# Reading substitutions in a minibinder interface

The target is the putative xanthine dehydrogenase subunit A from Veillonella.

Target sequence: METIYDVMKDRLQLTETTLMVTVLSGPRQGDKTIYAEDGSVLYGTPIEGFMVDKAKLNSLCMVGEAECFVQPVENDPSVLVLGAGHVSRAITDLLLFIGCRVTVVDDRPEYVVPEFFDERVTRKCLPLENFKNELPLDEYNGFIIVTRAHEYDNVCLEQLRDYLPTYMGVMGSQKRIHYAFEVLREQGWTQEELDMVYAPIGLDLGAQTPEEIALSIVSEYLAVVRGKKGGSLRKGRVSHES

Starting minibinder, 78 residues: SRRRPVSPETARRAREVLAPRVRSSPRLLERFFGALLDPNQRRSPKLIIAAFGREAAREDGFDDSEATREAIEILEAD

In silico complex, binder last:
């Protein structure tokens, strides 16, 4: 009655890890079983002797004499863009290009119209002072704050503070960022918390146009989520006398 | 730039101290204790547990500074 795809679709709505185990050899070759983190079977027939182990995701393992492949059931990375100006349009295009899911938010309905964004972008018209309960903030691995006015930067940051995304960045001049961070310190933000915010946002590429600025931002996002710094690969060349 | 993730055993011990003190949803606990185990997470265990405390207070009325301190001590001893 319920297909494997129906089960997978329902599990993609959750934050907990869901595992799919594929039997690669033996009598059950080709069988797929879906497990919850606690070992409950969500689809298919239990694989005798299999124990859920998140350290073995995306790997081959032996269960008895059968070889199995264990993989997570997961969505593409999801990024929240706060502000829907010209730079945001280019940002969302580039995020889609690299395979992210994207949500854009602005409090001005005329800026979140379908004409300005690819149909795959989720567009929301929400107050920038109060969006926390209207969005699945714990599902984004990145927040990009490019609002129209600096007074919204800290209001956005306070709402995002405890969601611990891998990437959080704020567009602004050095002076604007310095002032904003002094206010956050007065409100109890630690230096470690402030150090987690990429501000001013983007790699230093000499960007001038909205498209170039968006490239610098999305490149920084990608480097950060991959655990890299974004430097030139030529600088890592090894002397060839060895 | 990346911190070494906390061992699963140490994270489990910290969870055992904190989880009984909240009526937290599985989602809240998974988010913060998943972060302790994430090799890409740059935030210290202390920062992660402070964020947990703020969210648990908002959602469940969590107010147990002694349990928070104990969990941080467990995590910092790893």
């Amino acid at each position: 009655m319920e297909t494997i795809y129906d089960v997978m679709k329902d599990r993609l709505q959750l934050t907990e890890t869901t595992l799919m185990v594929t039997v690669l050899s033996g009598p059950r070759q080709g069988d797929k079983t879906i497990y919850a983190e606690d070992g409950s079977v969500l689809y298919g027939t239990p694989i005798e002797g299999f124990m859920v182990d998140k350290a073995k995701l995306n790997s081959l393992c032996m269960v008895g004499e059968a070889e199995c492949f264990v993989q997570p059931v997961e969505n593409d990375p999801s990024v929240l863009v706060l502000g829907a100006g010209h730079v945001s349009r280019a940002i969302t295009d580039l995020l889609l290009f690299i395979g992210c899911r994207v949500t854009v938010v602005d409090d001005r309905p005329e800026y979140v119209v379908p004409e300005f964004f690819d149909e795959r972008v989720t567009r929301k018209c929400l107050p920038l002072e109060n969006f926390k309960n209207e969005l699945p903030l714990d599902e984004y691995n990145g927040f990009i704050i490019v609002t129209r006015a600096h007074e919204y930067d800290n209001v956005c940051l306070e709402q995002l503070r405890d969601y611990l995304p891998t990437y959080m960045g704020v567009m602004g001049s050095q002076k604007r960022i310095h002032y904003a961070f002094e206010v956050l310190r007065e409100q109890g933000w630690t230096q470690e918390e402030l150090d987690m915010v990429y501000a001013p946002i983007g790699l230093d590429l000499g960007a001038q146009t909205p498209e170039e600025i968006a490239l610098s931002i999305v490149s920084e996002y990608l480097a950060v989520v991959r655990g890299k710094k974004g430097g030139s690969l030529r600088k890592g060349r090894v002397s060839h006398e060895s | 730039s990346r911190r070494r993730p906390v061992s699963p055993e140490t994270a489990r011990r910290a969870r055992e101290v904190l989880a009984p003190r909240v009526r937290s949803s599985p989602r809240l606990l998974e988010r913060f204790f998943g972060a302790l185990l994430d090799p890409n997470q740059r935030r210290s265990p202390k920062l992660i547990i402070a964020a947990f405390g703020r969210e648990a207070a908002r959602e469940d009325g969590f107010d147990d500074s002694e349990a928070t301190r104990e969990a941080i001590e467990i995590l910092e001893a790893d």

All structures and binding outcomes here are computed predictions, not measurements.

## 1. R31M/R42E/L47R

In the starting binder, R31 rests against target D138 and Y163. Binder R42 touches target M196 and hydrogen-bonds to Y198, while binder L47, in helix 3, lies against target E192 and E193.

Predicted binding deteriorates sharply versus the start, which remains the running best. The candidate has no reliable placement on the target. Losing two arginines may weaken attraction to this acidic surface, though no substitution is tested alone.

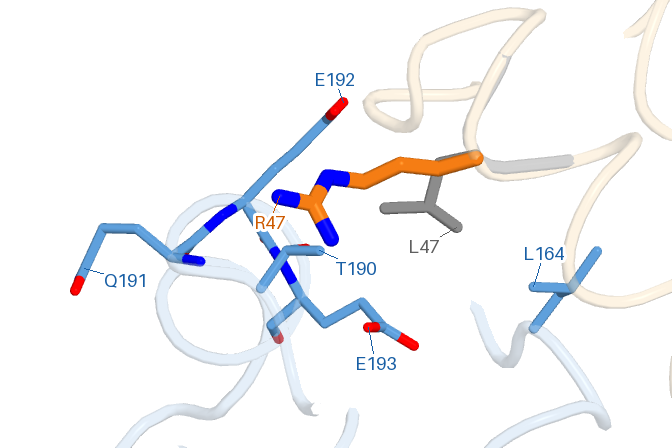
L47R overlaid on the earlier pose near target E192 and E193, with the old side chain gray, the new one orange and target residues blue. Here and below, any dashes link polar atoms that lie close in one sampled model; the description keeps to bonds found in a majority of the models.

## 2. F32E/E55K

Binder F32, in helix 2, contacts target L164. Binder E55, in helix 3, forms a salt bridge with target K132 but sits beside the like-charged D162.

The predicted effect on binding is strongly unfavorable, and no dependable pose emerges. A carboxylate is a poor partner for leucine, so F32E could mask any benefit from reversing the charge at position 55.

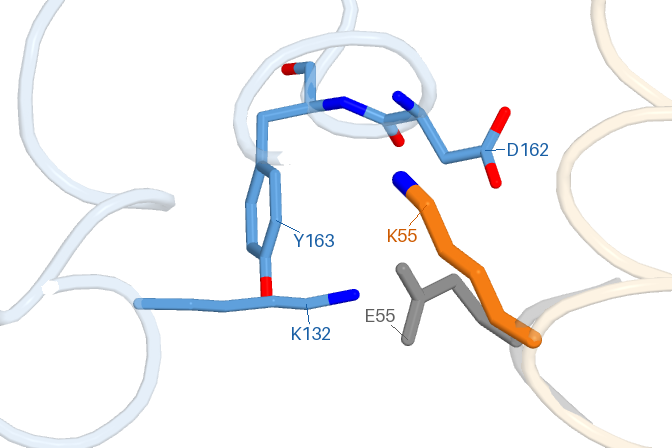
E55K overlaid on the earlier pose, with target K132, D162 and Y163.

## 3. R43W/S44W

Both positions lie in the binder loop before helix 3. R43 hydrogen-bonds to the backbone of target L164 and P165 and touches M196, while binder S44 hydrogen-bonds to target E192.

This pair is predicted to underperform the running best by a wide margin, with its placement unresolved. Tryptophans probably crowd the loop and cannot reproduce the hydrogen bonds of a flexible arginine and a small serine.

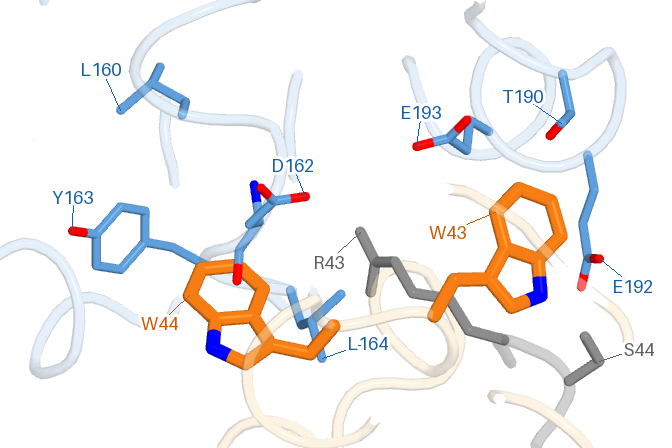
R43W/S44W superimposed on the earlier pose, near target Y163, L164 and E192.

## 4. F32Y/L47N/E55H

Binder F32, against target L164, gains a hydroxyl. Binder L47, against target E192 and E193, becomes polar, and binder E55, beside target K132 and D162, gives up its negative charge.

The prediction flags an affinity loss, plain but smaller than the preceding ones. New contacts cannot be assigned with confidence. Keeping an aromatic ring at position 32 may limit the damage, but the accompanying substitutions leave that uncertain.

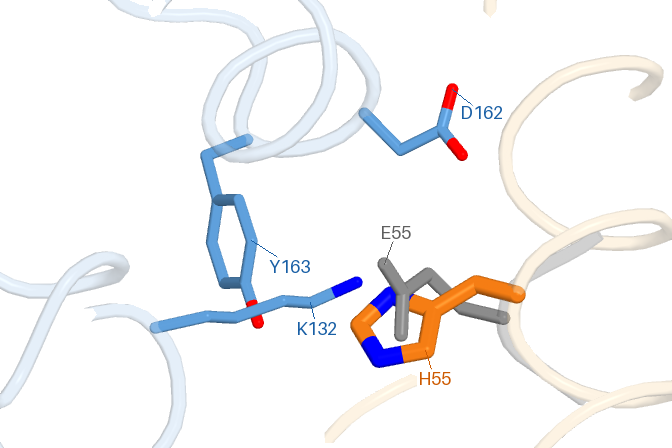
E55H overlaid on the earlier pose, beside target K132, D162 and Y163.

## 5. E30S/E55R

Binder E30, in helix 2, has no consistent partner on the target. Binder E55 pairs with target K132 at the price of lying close to D162.

Predicted binding improves, and this candidate becomes the running best. Binder R55 forms a salt bridge with target D138 and lies along D162 and Y163, while binder S30 makes no lasting contact. Binder R2 and R31 gain hydrogen bonds to the backbone of target G227 and D138, respectively. Binder R27 loses its bridge to target D138, and R31 its packing against target Y163.

Arginine probably helps by replacing repulsion with attraction between two target aspartates, although E30S may contribute. The earlier lysine came with F32E, so it is no clean test of positive charge here.

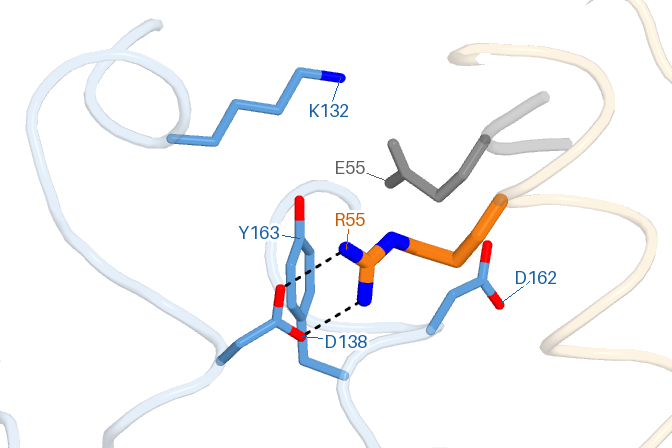
E55R among target K132, D138, D162 and Y163.

## 6. N40D/L47A

Binder N40, in the loop, only grazes target T166, V225 and G227. Binder L47 leans on target E192 and E193.

The computed verdict on binding is strongly unfavorable, and the candidate finds no convincing pose. Glutamates have nonpolar stems that leucine can cover and alanine may not reach. The added negative charge could also contribute.

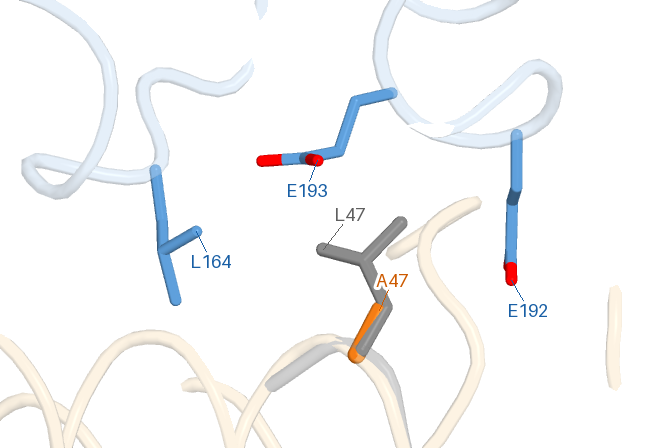
L47A overlaid on the earlier pose, with target L164, E192 and E193.

## 7. N40E/L47S/R55V

Binder N40, lightly touching the target, again becomes acidic, and L47 shrinks beside target E192 and E193. Valine replaces binder R55, the salt-bridge partner of target D138.

In predicted binding, this set falls far below the running best. Its placement is uncertain, but valine cannot form a salt bridge and serine offers little packing surface, so helix 3 plausibly loses its hold at both positions.

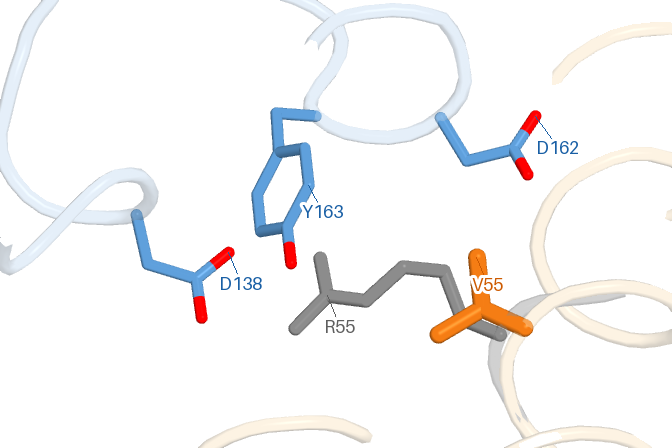
R55V superimposed on the earlier pose, with target D138, D162 and Y163.

## 8. F32D/N40W

Aspartate replaces binder F32 against target L164. Tryptophan replaces binder N40 at the fringe of target T166, V225 and G227.

A large affinity loss is predicted, with no trustworthy pose. As in candidate 2, an acid takes the place of a ring that covers a leucine. This suggests that position 32 needs hydrophobic character, though the bulky tryptophan is another possible cause.

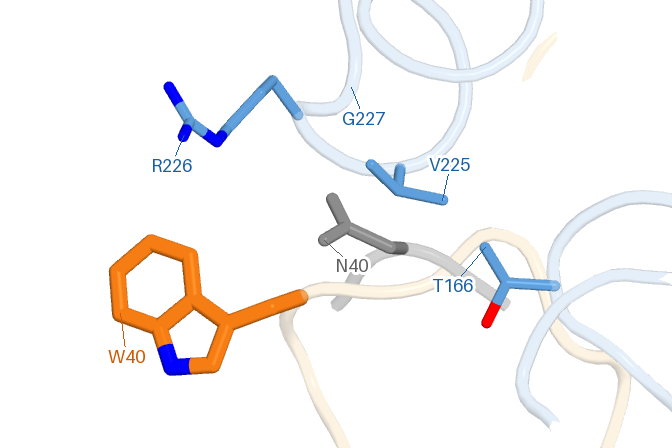
N40W overlaid on the earlier pose, near target T166, V225, R226 and G227.

## 9. R31T/R42P/R55T

Binder R31 and R55 both form salt bridges with target D138, and R31 also hydrogen-bonds to the backbone of target D138 and Y163. Binder R42 reaches target M196 and Y198.

Modelled binding deteriorates greatly versus the running best, and no clear arrangement appears. Threonine lacks arginine's reach and charge, which probably leaves target D138 without these partners. Proline may also distort the loop.

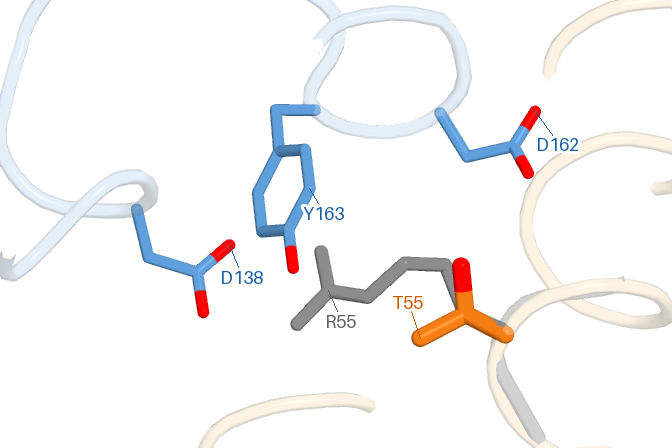
R55T overlaid on the earlier pose, beside target D138, D162 and Y163.

## 10. P8E/V22S

Neither binder P8, in helix 1, nor V22, in the following loop, keeps up any contact with the target.

The predicted effect on binding is strongly unfavorable, and the candidate cannot be placed reliably. The contacts do not explain this result. An effect on the binder's own fold is one possibility.

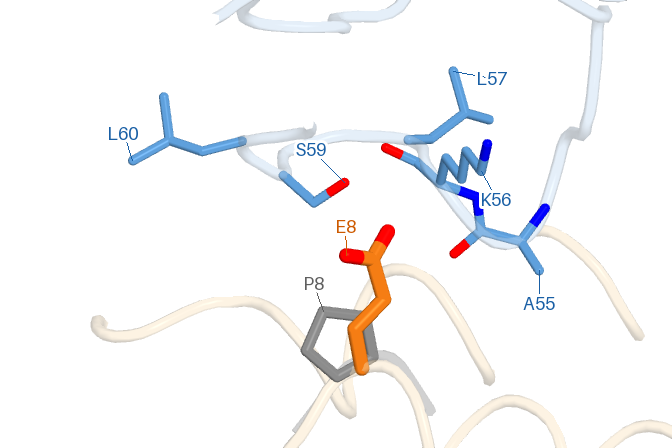
P8E superimposed on the earlier pose, with target A55, K56, L57, S59 and L60.

## 11. I48L/R55Q

Binder I48, in helix 3, touches target L164. Binder R55 bridges to target D138 and rests on D162 and Y163.

The pair is predicted to underperform the running best severely, and its pose is uncertain. Glutamine stays polar but is neutral, so the lost charge is a likely cause. Leucine branches differently from isoleucine and might also fit less well.

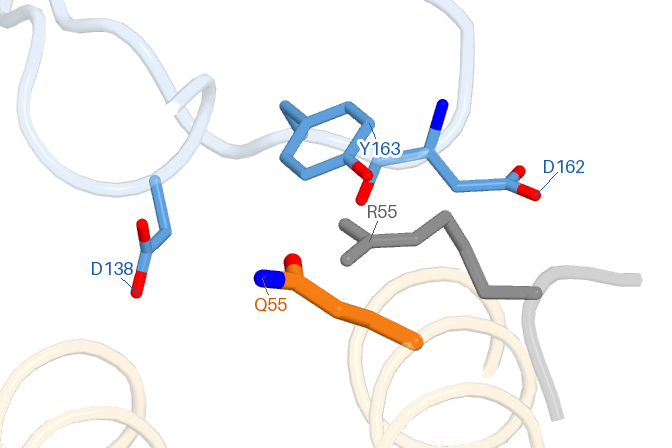
R55Q with target D138, D162 and Y163.

## 12. L37I/L47G/A51Y

Binder L37, in helix 2, just brushes target A55. In binder helix 3, L47 meets target E192 and E193, and A51 sits against target D162.

The prediction flags a large affinity loss and offers no firm pose. Glycine removes the side chain at position 47 and tends to destabilize helices. A rigid tyrosine ring may also be hard to accommodate beside target D162.

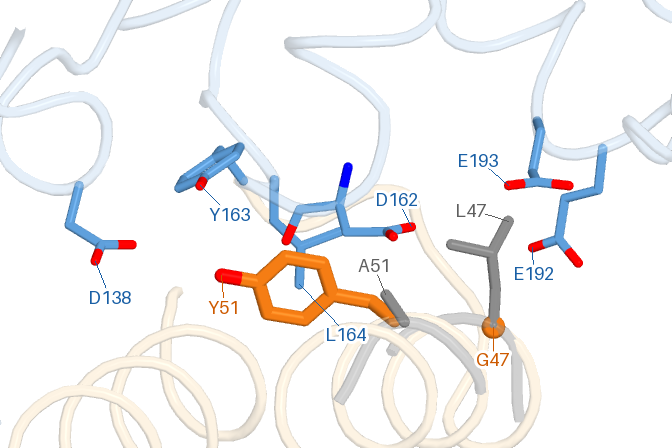
A51Y/L47G overlaid on the earlier pose, near target D162, L164, E192 and E193.

## 13. P26L/R31A/F32H

All of these positions are in binder helix 2. P26 has no regular target contact, R31 engages target D138 and the Y163 backbone, and F32 covers target L164.

Predicted binding drops far below that of the running best, leaving the new contacts unknown. Alanine cannot supply arginine's polar interactions, and histidine is more polar than phenylalanine, so neighboring contacts may weaken together.

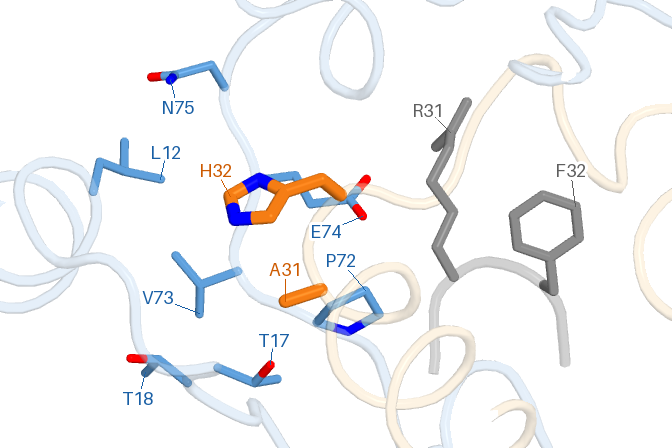
R31A/F32H superimposed on the earlier pose, with target L12, T17, T18 and P72 through N75.

## 14. R42Y/R43I

Both binder arginines touch target M196. R42 also hydrogen-bonds to target Y198, while R43 contacts target L164 and hydrogen-bonds to the P165 backbone.

The computed call on binding is strongly unfavorable, with no well-defined pose. Both replacements offer nonpolar surface, so the result suggests that this loop also needs charge or long-reaching hydrogen-bond donors.

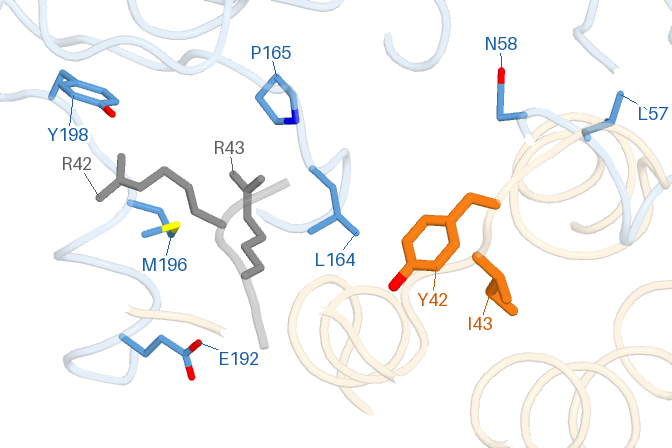
R42Y/R43I overlaid on the earlier pose, near target L164, P165, M196 and Y198.

## 15. S30E/N40Y/S44D

Binder S30, which has no stable partner, returns to glutamate. Binder N40 skims target T166, V225 and G227, and binder S44 hydrogen-bonds to target E192 through backbone and side chain.

This set is predicted to outperform the running best and is carried forward. The pose shifts, and neither Y40 nor D44 holds a consistent target contact. Binder E30 now touches target F69, binder P8 meets target G30, binder R12 bridges to target E67, and binder F33 rests on target L24. Hydrogen bonds from binder R2, R31 and R42 to target G227, D138 and Y198, respectively, disappear.

The gain probably comes from helices 1 and 2 engaging the target's strands and adjoining loops. Which substitution drives the shift is unresolved.

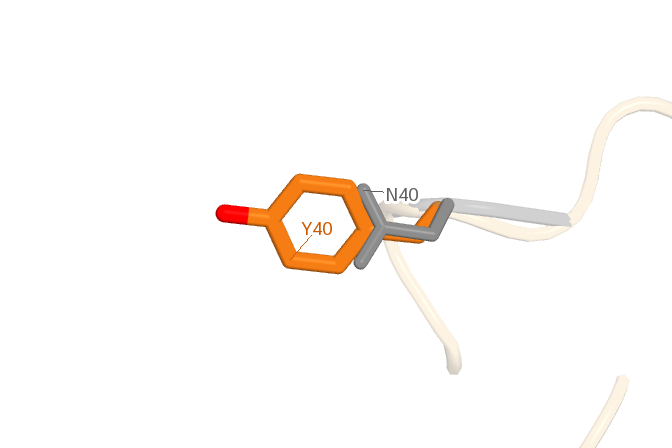
N40Y with the old binder overlaid on the new pose and no target residue near enough to draw.

## 16. D44S/A51K

Binder D44, which lacks a lasting contact, returns to serine. Binder A51, against target D162, becomes lysine.

The prediction flags an affinity gain, making this the running best. Binder S44 recovers its hydrogen bonds to target E192. Binder K51 lies along target D162 and L164 and hydrogen-bonds to the R161 backbone. Binder R3 gains a salt bridge with target E192, and binder R55 a hydrogen bond to the backbone of target D162.

Serine can donate a side-chain hydrogen bond to a glutamate that aspartate would repel. Lysine, unlike the earlier tyrosine, brings flexibility and positive charge to an acidic patch. Either or both may explain the gain.

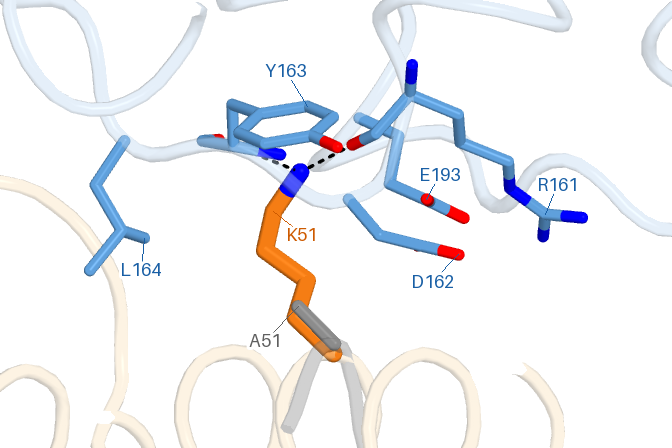
A51K among target R161, D162, Y163, L164 and E193.

## 17. F33M/L47N

Binder F33, in helix 2, now sits against target L24 and F69. Binder L47 still covers target E192 and E193.

Predicted binding deteriorates versus the running best, so neither substitution is kept. The pose shifts, and binder M33 has no persistent contact. Binder N47 touches and hydrogen-bonds to target E192, and binder K51 gains a bridge to target E193. However, binder P8 leaves target T22 and G30, and binder R12 loses target E67. The new polar interactions apparently do not repay the lost contacts along the strands.

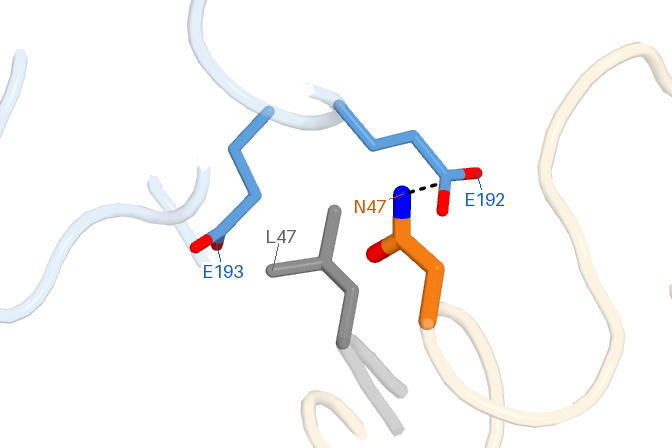
L47N beside target E192 and E193.

## What the target wants from a binder

Candidate 16 is the best design overall, with predicted binding far better than the start and a confidently modelled interface. Its net substitutions are N40Y/A51K/E55R.

Final sequence: SRRRPVSPETARRAREVLAPRVRSSPRLLERFFGALLDPYQRRSPKLIIAKFGRRAAREDGFDDSEATREAIEILEAD

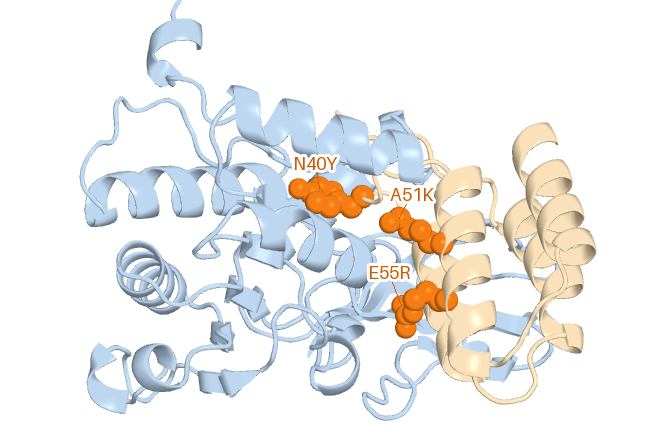
The final complex, with the target pale blue, the binder pale orange and side chains that differ from the start as orange spheres.

The predictions favor long, positive side chains at binder positions 31, 51, 54, 55 and 58, facing the acidic surface of target D138, E139, D162 and E193. In the binder loop, they favor arginines at 42 and 43 to reach target M196 and the backbone of P165 and T166, and serine at 44 to hydrogen-bond to target E192.

They also favor hydrophobic packing, with binder F32 on target L164, binder L47 on target E192 and E193, and binder F33 on target L24 and F69. In the final model, binder P8, R12, L37 and P39 extend the interface across the target's strands, and binder Y40 touches target L12.

The predictions argue against acids at binder position 32, short or neutral replacements for the interface arginines, paired bulky rings at 43 and 44, and giving up leucine at 47. Because every candidate combines substitutions, these preferences for single positions remain inferences.